Engineer: The target is a barstar (barnase inhibitor) domain-containing protein from Nostocales: MLNQNLGDVDIPDLIALDKHGNSILVGKIRGFPFNYPHNHIGNDLWRMIENWQPSVREKVEFAMFVDLEDILIFKWNGHEFSEIINFNTNEIFNHYDSSFSNKRIFSLYLTGLTEGWIRDLAYHWKSEIPPKFKEIDEIGLLKLLEDGDTTTLSKGMLLNS

The starting minibinder is: SEEEEIAREMVEQWQAPLKLYRATRIGTLGGRISPEALEARIESDARQAGIALVAEMMEVLGLETPEEARAYIRKYAQ

Predicted starting complex, target first:
């Protein structure tokens, strides 16, 4: 059993799918106690999908990194994921959990909050106007999320849960 | 100990998001798919969240086996 090598497997924590089932956004999410350096995030996000089948990979227009401080959104520009948005994580997730800033937030819950926000943008399950709705619309992401779905992935599936 | 405190927090926090996971599926899929398919999706997502909790506890706490994580889950799940 190679438990200590789970950190070497770099798969998306979250995938958003459009109405046709194409993966259009991939996410990497790190809660407490992780402190992930931001200076190579775009490359790290690309590495998660670089070995996907090209016909699947080419549909991935956006990538997202979420930690306890920032939500970073990247857009594929033809040759790399380029950062186009930096939101404050608290500003968005306090809407879904008013005590967000006052406790440790682990990666599983942070992933759930992120998924919840994306689904609110797509379907308005909690909000008439979800946080940052206008900004997500302006970058062209909202139109891809409408009538779509999300899925989450876990390194635990590699451990024969 | 600090390990047990973090384990408790992780298990307690996982229980709180289960309402969120359910609400997000009901609120986005309710009325668009059958009640049976909706419940199947919610059950599948909850199972995946449990698998993810075990893996995260092993990573965060440095546990050597999934059984150690499950022991904490049994201890602190209400």
């Amino acid at each position: 059993m190679l438990n200590q090598n789970l950190g070497d497997v770099d798969i998306p924590d979250l995938i958003a799918l459009d109405k046709h089932g194409n993966s259009i956004l991939v996410g990497k999410i790190r809660g407490f106690p992780f402190n992930y350096p931001h200076n190579h995030i775009g490359n790290d996000l690309w590495r998660m999908i670089e070995n996907w089948q090209p016909s699947v990979r080419e549909k991935v227009e956006f990538a997202m990194f979420v930690d306890l401080e920032d939500i970073l959104i990247f857009k594929w520009n033809g040759h790399e994921f380029s950062e186009i948005i930096n939101f404050n994580t608290n500003e968005i997730f306090n809407h879904y959990d008013s005590s967000f800033s006052n406790k440790r937030i682990f990666s599983l819950y942070l992933t759930g909050l992120t998924e919840g926000w994306i689904r609110d943008l797509a379907y308005h399950w909690k909000s008439e106007i979800p946080p940052k709705f206008k900004e997500i619309d302006e970058i062209g992401l909202l139109k891809l999320l409408e009538d779509g779905d999300t899925t989450t992935l876990s390194k635990g599936m590699l451990l024969n849960s | 100990s600090e390990e047990e405190e973090i384990a408790r927090e992780m298990v307690e926090q996982w229980q709180a998001p289960l309402k969120l996971y359910r609400a997000t599926r009901i609120g986005t899929l309710g009325g668009r798919i059958s009640p049976e398919a909706l419940e199947a999706r919610i059950e599948s997502d909850a199972r995946q969240a449990g698998i993810a909790l075990v893996a995260e506890m092993m990573e965060v706490l440095g546990l050597e086996t999934p059984e150690e994580a499950r022991a904490y889950i049994r201890k602190y799940a209400q």

All structures and binding outcomes here are predicted, not measured.

The first step is E64L, in a binder loop. True or false: it costs some predicted binding.

Analyst: False; predicted binding is retained. Neither glutamate nor leucine keeps contact with the target. The pose shifts, trading contacts elsewhere without a net benefit, so the starting design remains our reference.

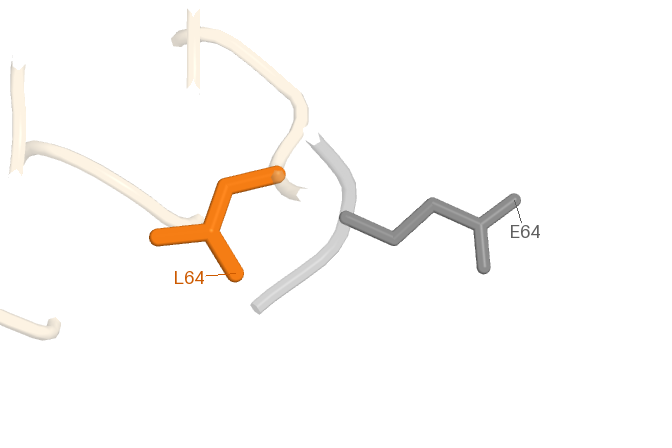
E64L, with the old binder overlaid on the new pose, the old side chain gray and the new orange; target residues, blue in close-ups, are too distant to appear. Here and below, any dashes link polar atoms that lie close in one sampled model; the text counts only contacts that most of the models share.

Engineer: Does the Y21N variant, changed in helix 1, bind more tightly than the reference?

Analyst: Yes, it is predicted to bind more tightly, and it becomes the reference. Tyrosine only grazes target L108 and G112, and asparagine makes no lasting contact. Meanwhile, binder P17 gains packing against target L108 and binder I51 against target M157, though binder A52 leaves L108. Removing a bulky ring may let its neighbours settle better.

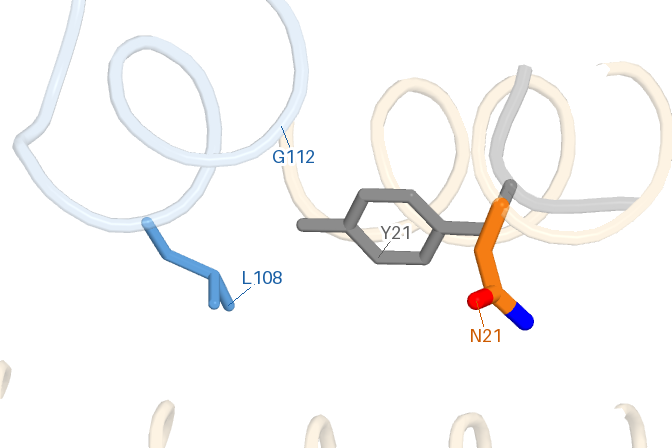
Y21N beside target L108 and G112.

Engineer: I'm curious whether L53I, in helix 2, leaves the target bound more firmly.

Analyst: No, far less firmly in the prediction, so leucine stays. It rests against target L108, whereas isoleucine meets target Y109 in a shifted pose. Binder R41 loses its salt bridge to target D149, and binder T28 and R32 lose packing on target R119 and Y123, although binder T24 picks up contacts there. Branching nearer the backbone may change how the helix sits.

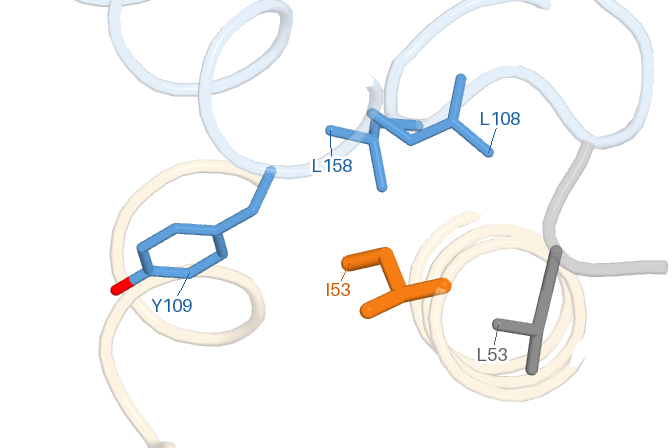
L53I with target L108, Y109 and L158.

Engineer: Does L29E, in helix 1, hurt binding?

Analyst: Yes, predicted binding falls sharply, and the substitution is dropped. Leucine merely brushes target R119. Glutamate could in principle pair with that arginine, but it finds no stable partner, and the binder adopts a different pose. So faint an original contact doesn't explain the loss.

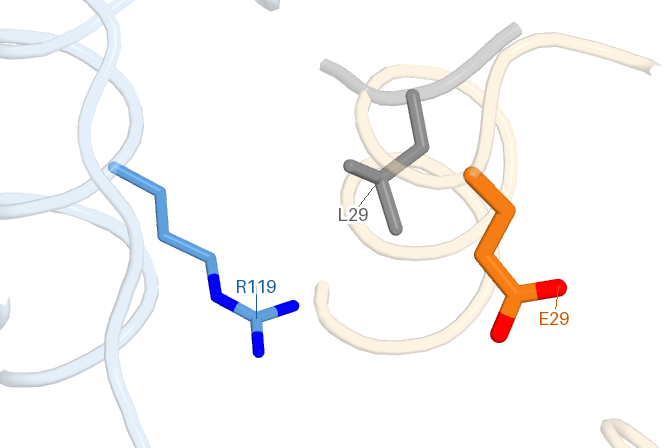
L29E near target R119.

Engineer: True or false: L29N, at the same position, would cost binding.

Analyst: True, much of the predicted binding is lost. Asparagine trades the light touch on target R119 for a hydrogen bond to target D149, but again in a different pose. A new hydrogen bond need not mean a better interface. The reference keeps L29.

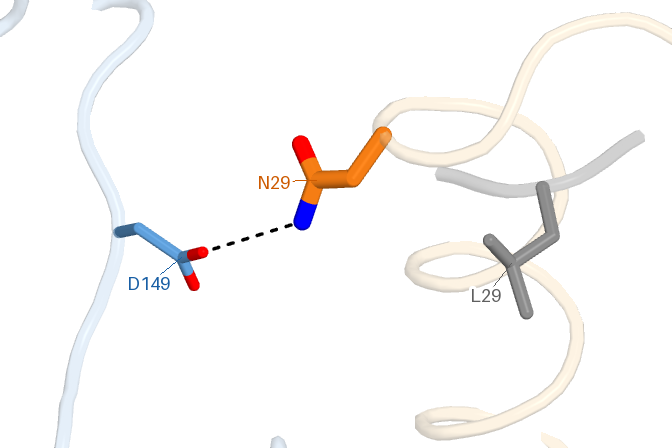
L29N with target D149, the old binder overlaid on the new pose.

Engineer: Does P17L, in helix 1, give tighter binding than the reference?

Analyst: Yes, computed binding is tighter, and P17L joins Y21N in the reference. Proline contacts target L108 and Y109; leucine keeps only L108. Binder A52 regains L108, while binder E2 forms a salt bridge with target R104 and binder I6 packs against it. Binder E9 and E56 lose some packing. Leucine plausibly suits this nonpolar patch while restoring the helical backbone hydrogen bond that proline cannot donate.

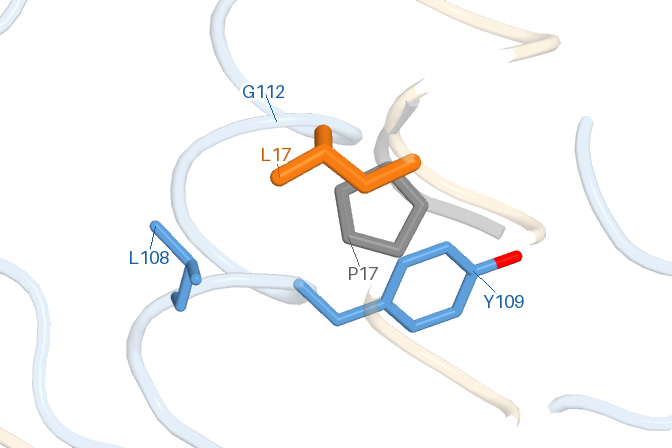
P17L with target L108, Y109 and G112.

Engineer: Does T28W, late in helix 1, hurt binding?

Analyst: No, predicted binding is essentially unchanged. Threonine hydrogen-bonds to target R119 and nestles against R119, Y123 and W125. Tryptophan instead lies against target Y123 and D149. Binder T24 takes over the R119 bond, but salt bridges to target E115 and D147 disappear. Gains and losses seem to cancel, and T28 stays.

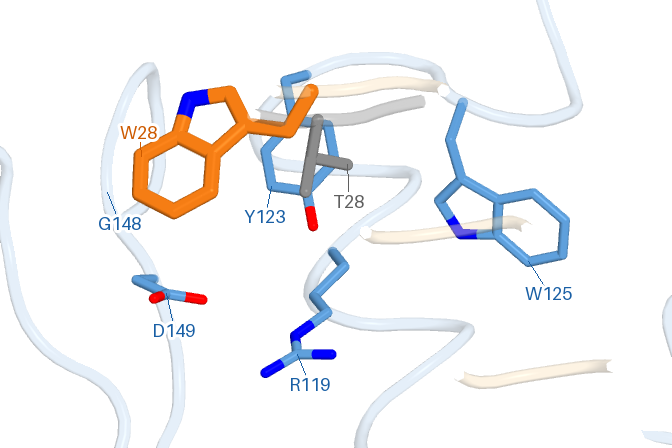
T28W among target R119, Y123, W125 and D149.

Engineer: True or false: E9V, in helix 1, would weaken binding.

Analyst: False; modelled binding holds. Valine keeps glutamate's packing against target F106 but gives up its salt bridge to target R104. That bridge appears dispensable, perhaps because binder E2 also pairs with R104. The reference is unchanged.

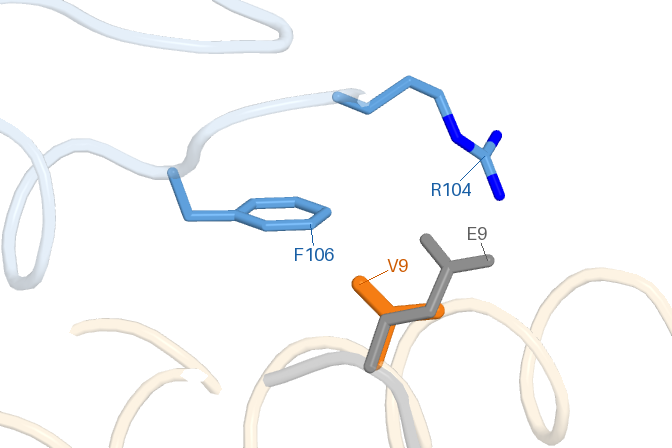
E9V with target R104 and F106.

Engineer: Does the I51V variant, changed in helix 2, bind more tightly?

Analyst: No, just as tightly by prediction, so I51 stays. Isoleucine reaches target G156 and M157, while the shorter valine keeps only M157. The glycine contact apparently adds little.

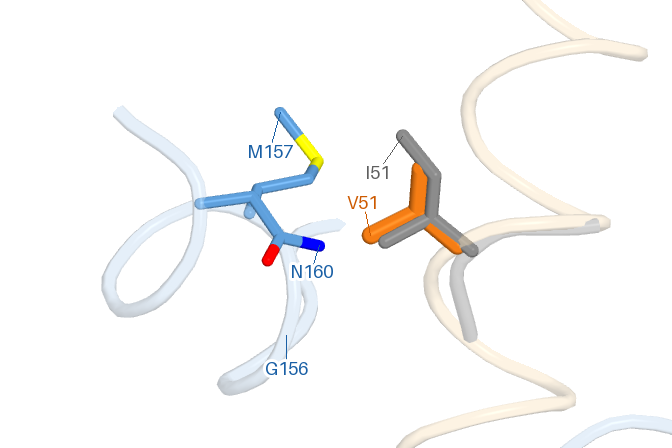
I51V with target G156, M157 and N160.

Engineer: I wonder whether L29Q, back in helix 1, holds the target more firmly.

Analyst: No, the expected hold is about as firm, and L29 stays. Glutamine skims target D149 instead of R119, and the hydrogen bond to R119 passes from binder T28 to T24. Polarity alone therefore can't explain the earlier losses here. Glutamine is uncharged and longer than asparagine, but this reference also carries L17, so either side chain or background could account for the tolerance.

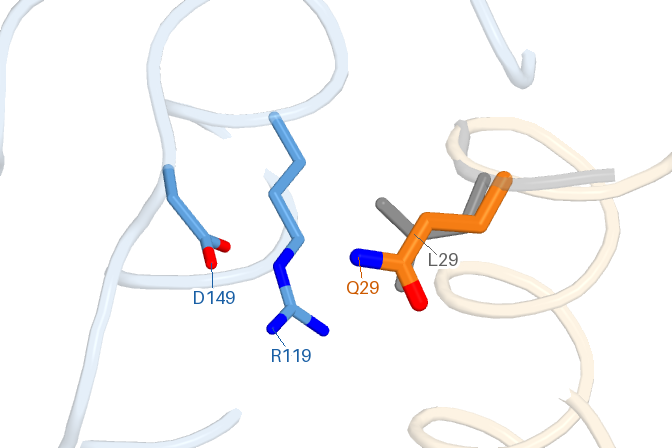
L29Q with target R119 and D149.

Engineer: Does A55Y, in helix 2, hurt binding?

Analyst: No, computed binding hardly moves. Alanine scarcely reaches target G156, whereas tyrosine packs against G156 and L159. There seems to be room for a ring but no reward for it, so A55 stays.

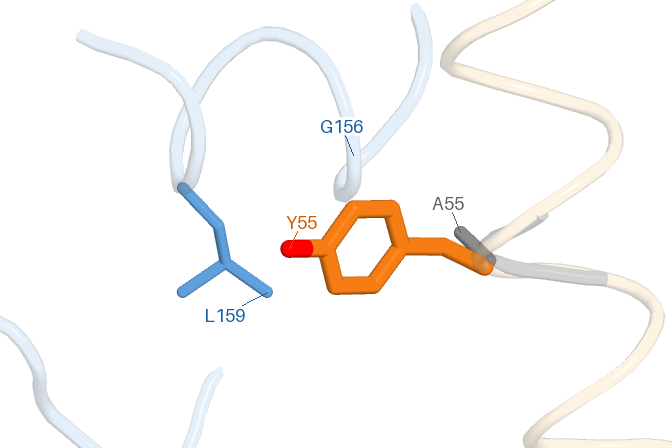
A55Y with target G156 and L159.

Engineer: The next step is I6Q, early in helix 1. True or false: it costs binding.

Analyst: False; predicted binding is retained. Like isoleucine, glutamine lies against target R104 and F106, presumably using its methylene groups. F106 gains contact with binder V60 and loses packing with binder E9 and Q13. The reference keeps I6.

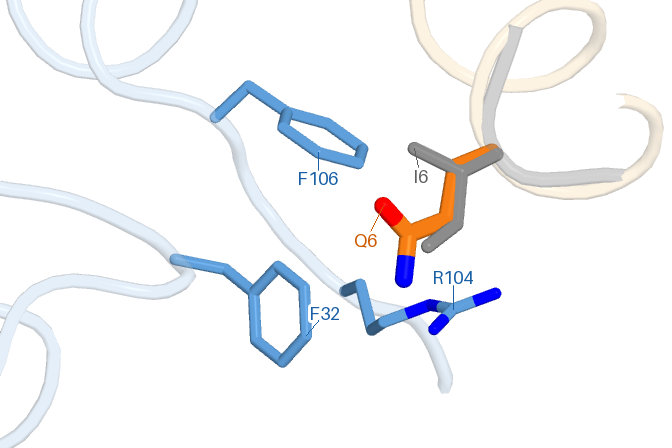
I6Q with target F32, R104 and F106.

Engineer: Does A16G, midway along helix 1, tighten binding?

Analyst: No, it is modelled to bind just as tightly. Alanine's methyl group rests on target Y109, which glycine only grazes. That small contact seems expendable, but with nothing gained, A16 stays.

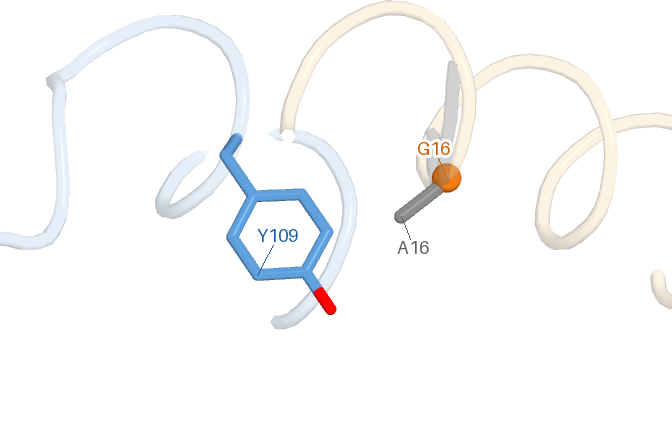
A16G beside target Y109.

Engineer: I'm curious whether E9K, reversing a charge in helix 1, leaves the target bound more firmly.

Analyst: No, just as firmly in the prediction, so E9 stays. Lysine forfeits the salt bridge to target R104 but still leans on target F106. As with valine, negative charge looks unnecessary here.

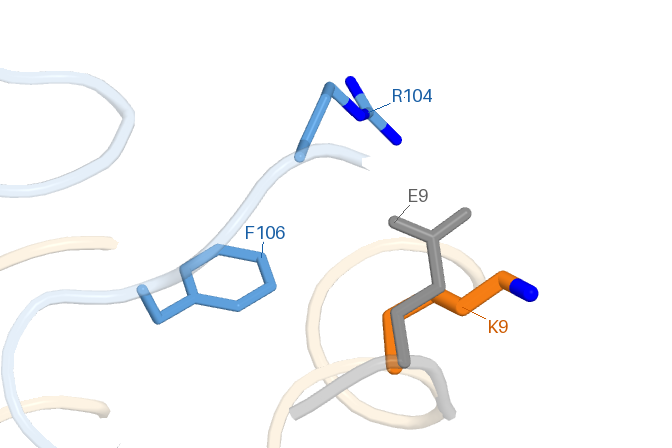
E9K with target R104 and F106.

Engineer: Does E56S, in helix 2, hurt binding?

Analyst: No, predicted binding is much the same. Glutamate packs against target S107 and hydrogen-bonds to the backbone of S107 and L108, while serine has no persistent contact. The contacts don't explain why that loss is tolerated. The reference keeps E56.

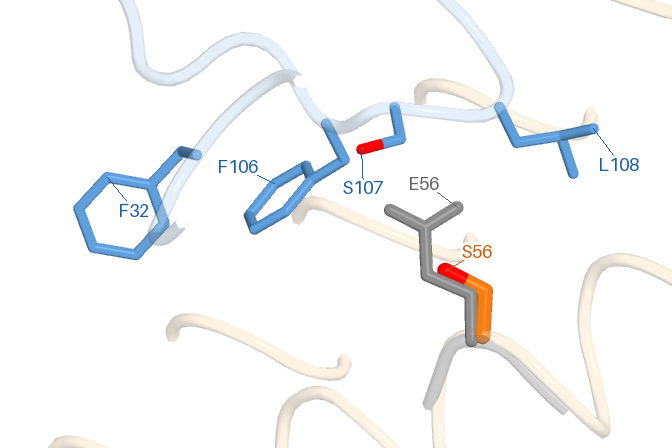
E56S with target F32, F106, S107 and L108.

Engineer: True or false: A23E, in helix 1, would cost binding.

Analyst: False; binding is expected to hold. Both side chains only brush target W125, suggesting a peripheral position. Binder R32 loses its salt bridge to target D147 without evident cost. The substitution isn't carried forward.

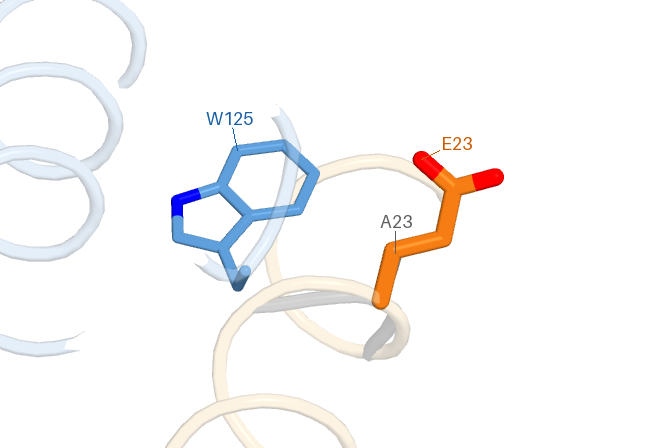
A23E beside target W125.

Engineer: Which design is best overall?

Analyst: The one carrying Y21N and P17L. Its predicted binding is far better than the starting design's, and its interface is modelled with confidence: SEEEEIAREMVEQWQALLKLNRATRIGTLGGRISPEALEARIESDARQAGIALVAEMMEVLGLETPEEARAYIRKYAQ

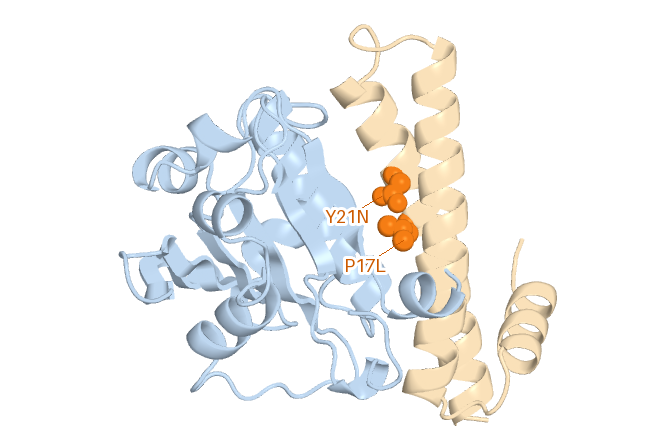
The final complex, with the target pale blue, the binder pale orange, and the side chains from P17L and Y21N as orange spheres.

Engineer: What does this target want from a binder?

Analyst: The predictions favor nonpolar packing around target F106, L108, Y109 and W125. The clearest preferences on the binder are leucine over proline at 17, the smaller asparagine over tyrosine at 21, and leucine over isoleucine at 53.

Other binder residues carry the modelled interface, though no substitution tests them. Nonpolar M10 covers target F106, and L20 covers target L113 and W125. Polar Q13 bonds to the backbone of target R104 and F106, and positive R41 pairs with target D149.

Binder positions 6, 9, 16, 23, 28, 51, 55, 56 and 64 tolerate the individual substitutions tried, without predicted gain. Position 29 accepts leucine or, with L17 present, glutamine. The predictions favor avoiding glutamate or asparagine there, and isoleucine at 53, each of which comes with an altered pose and much weaker computed binding.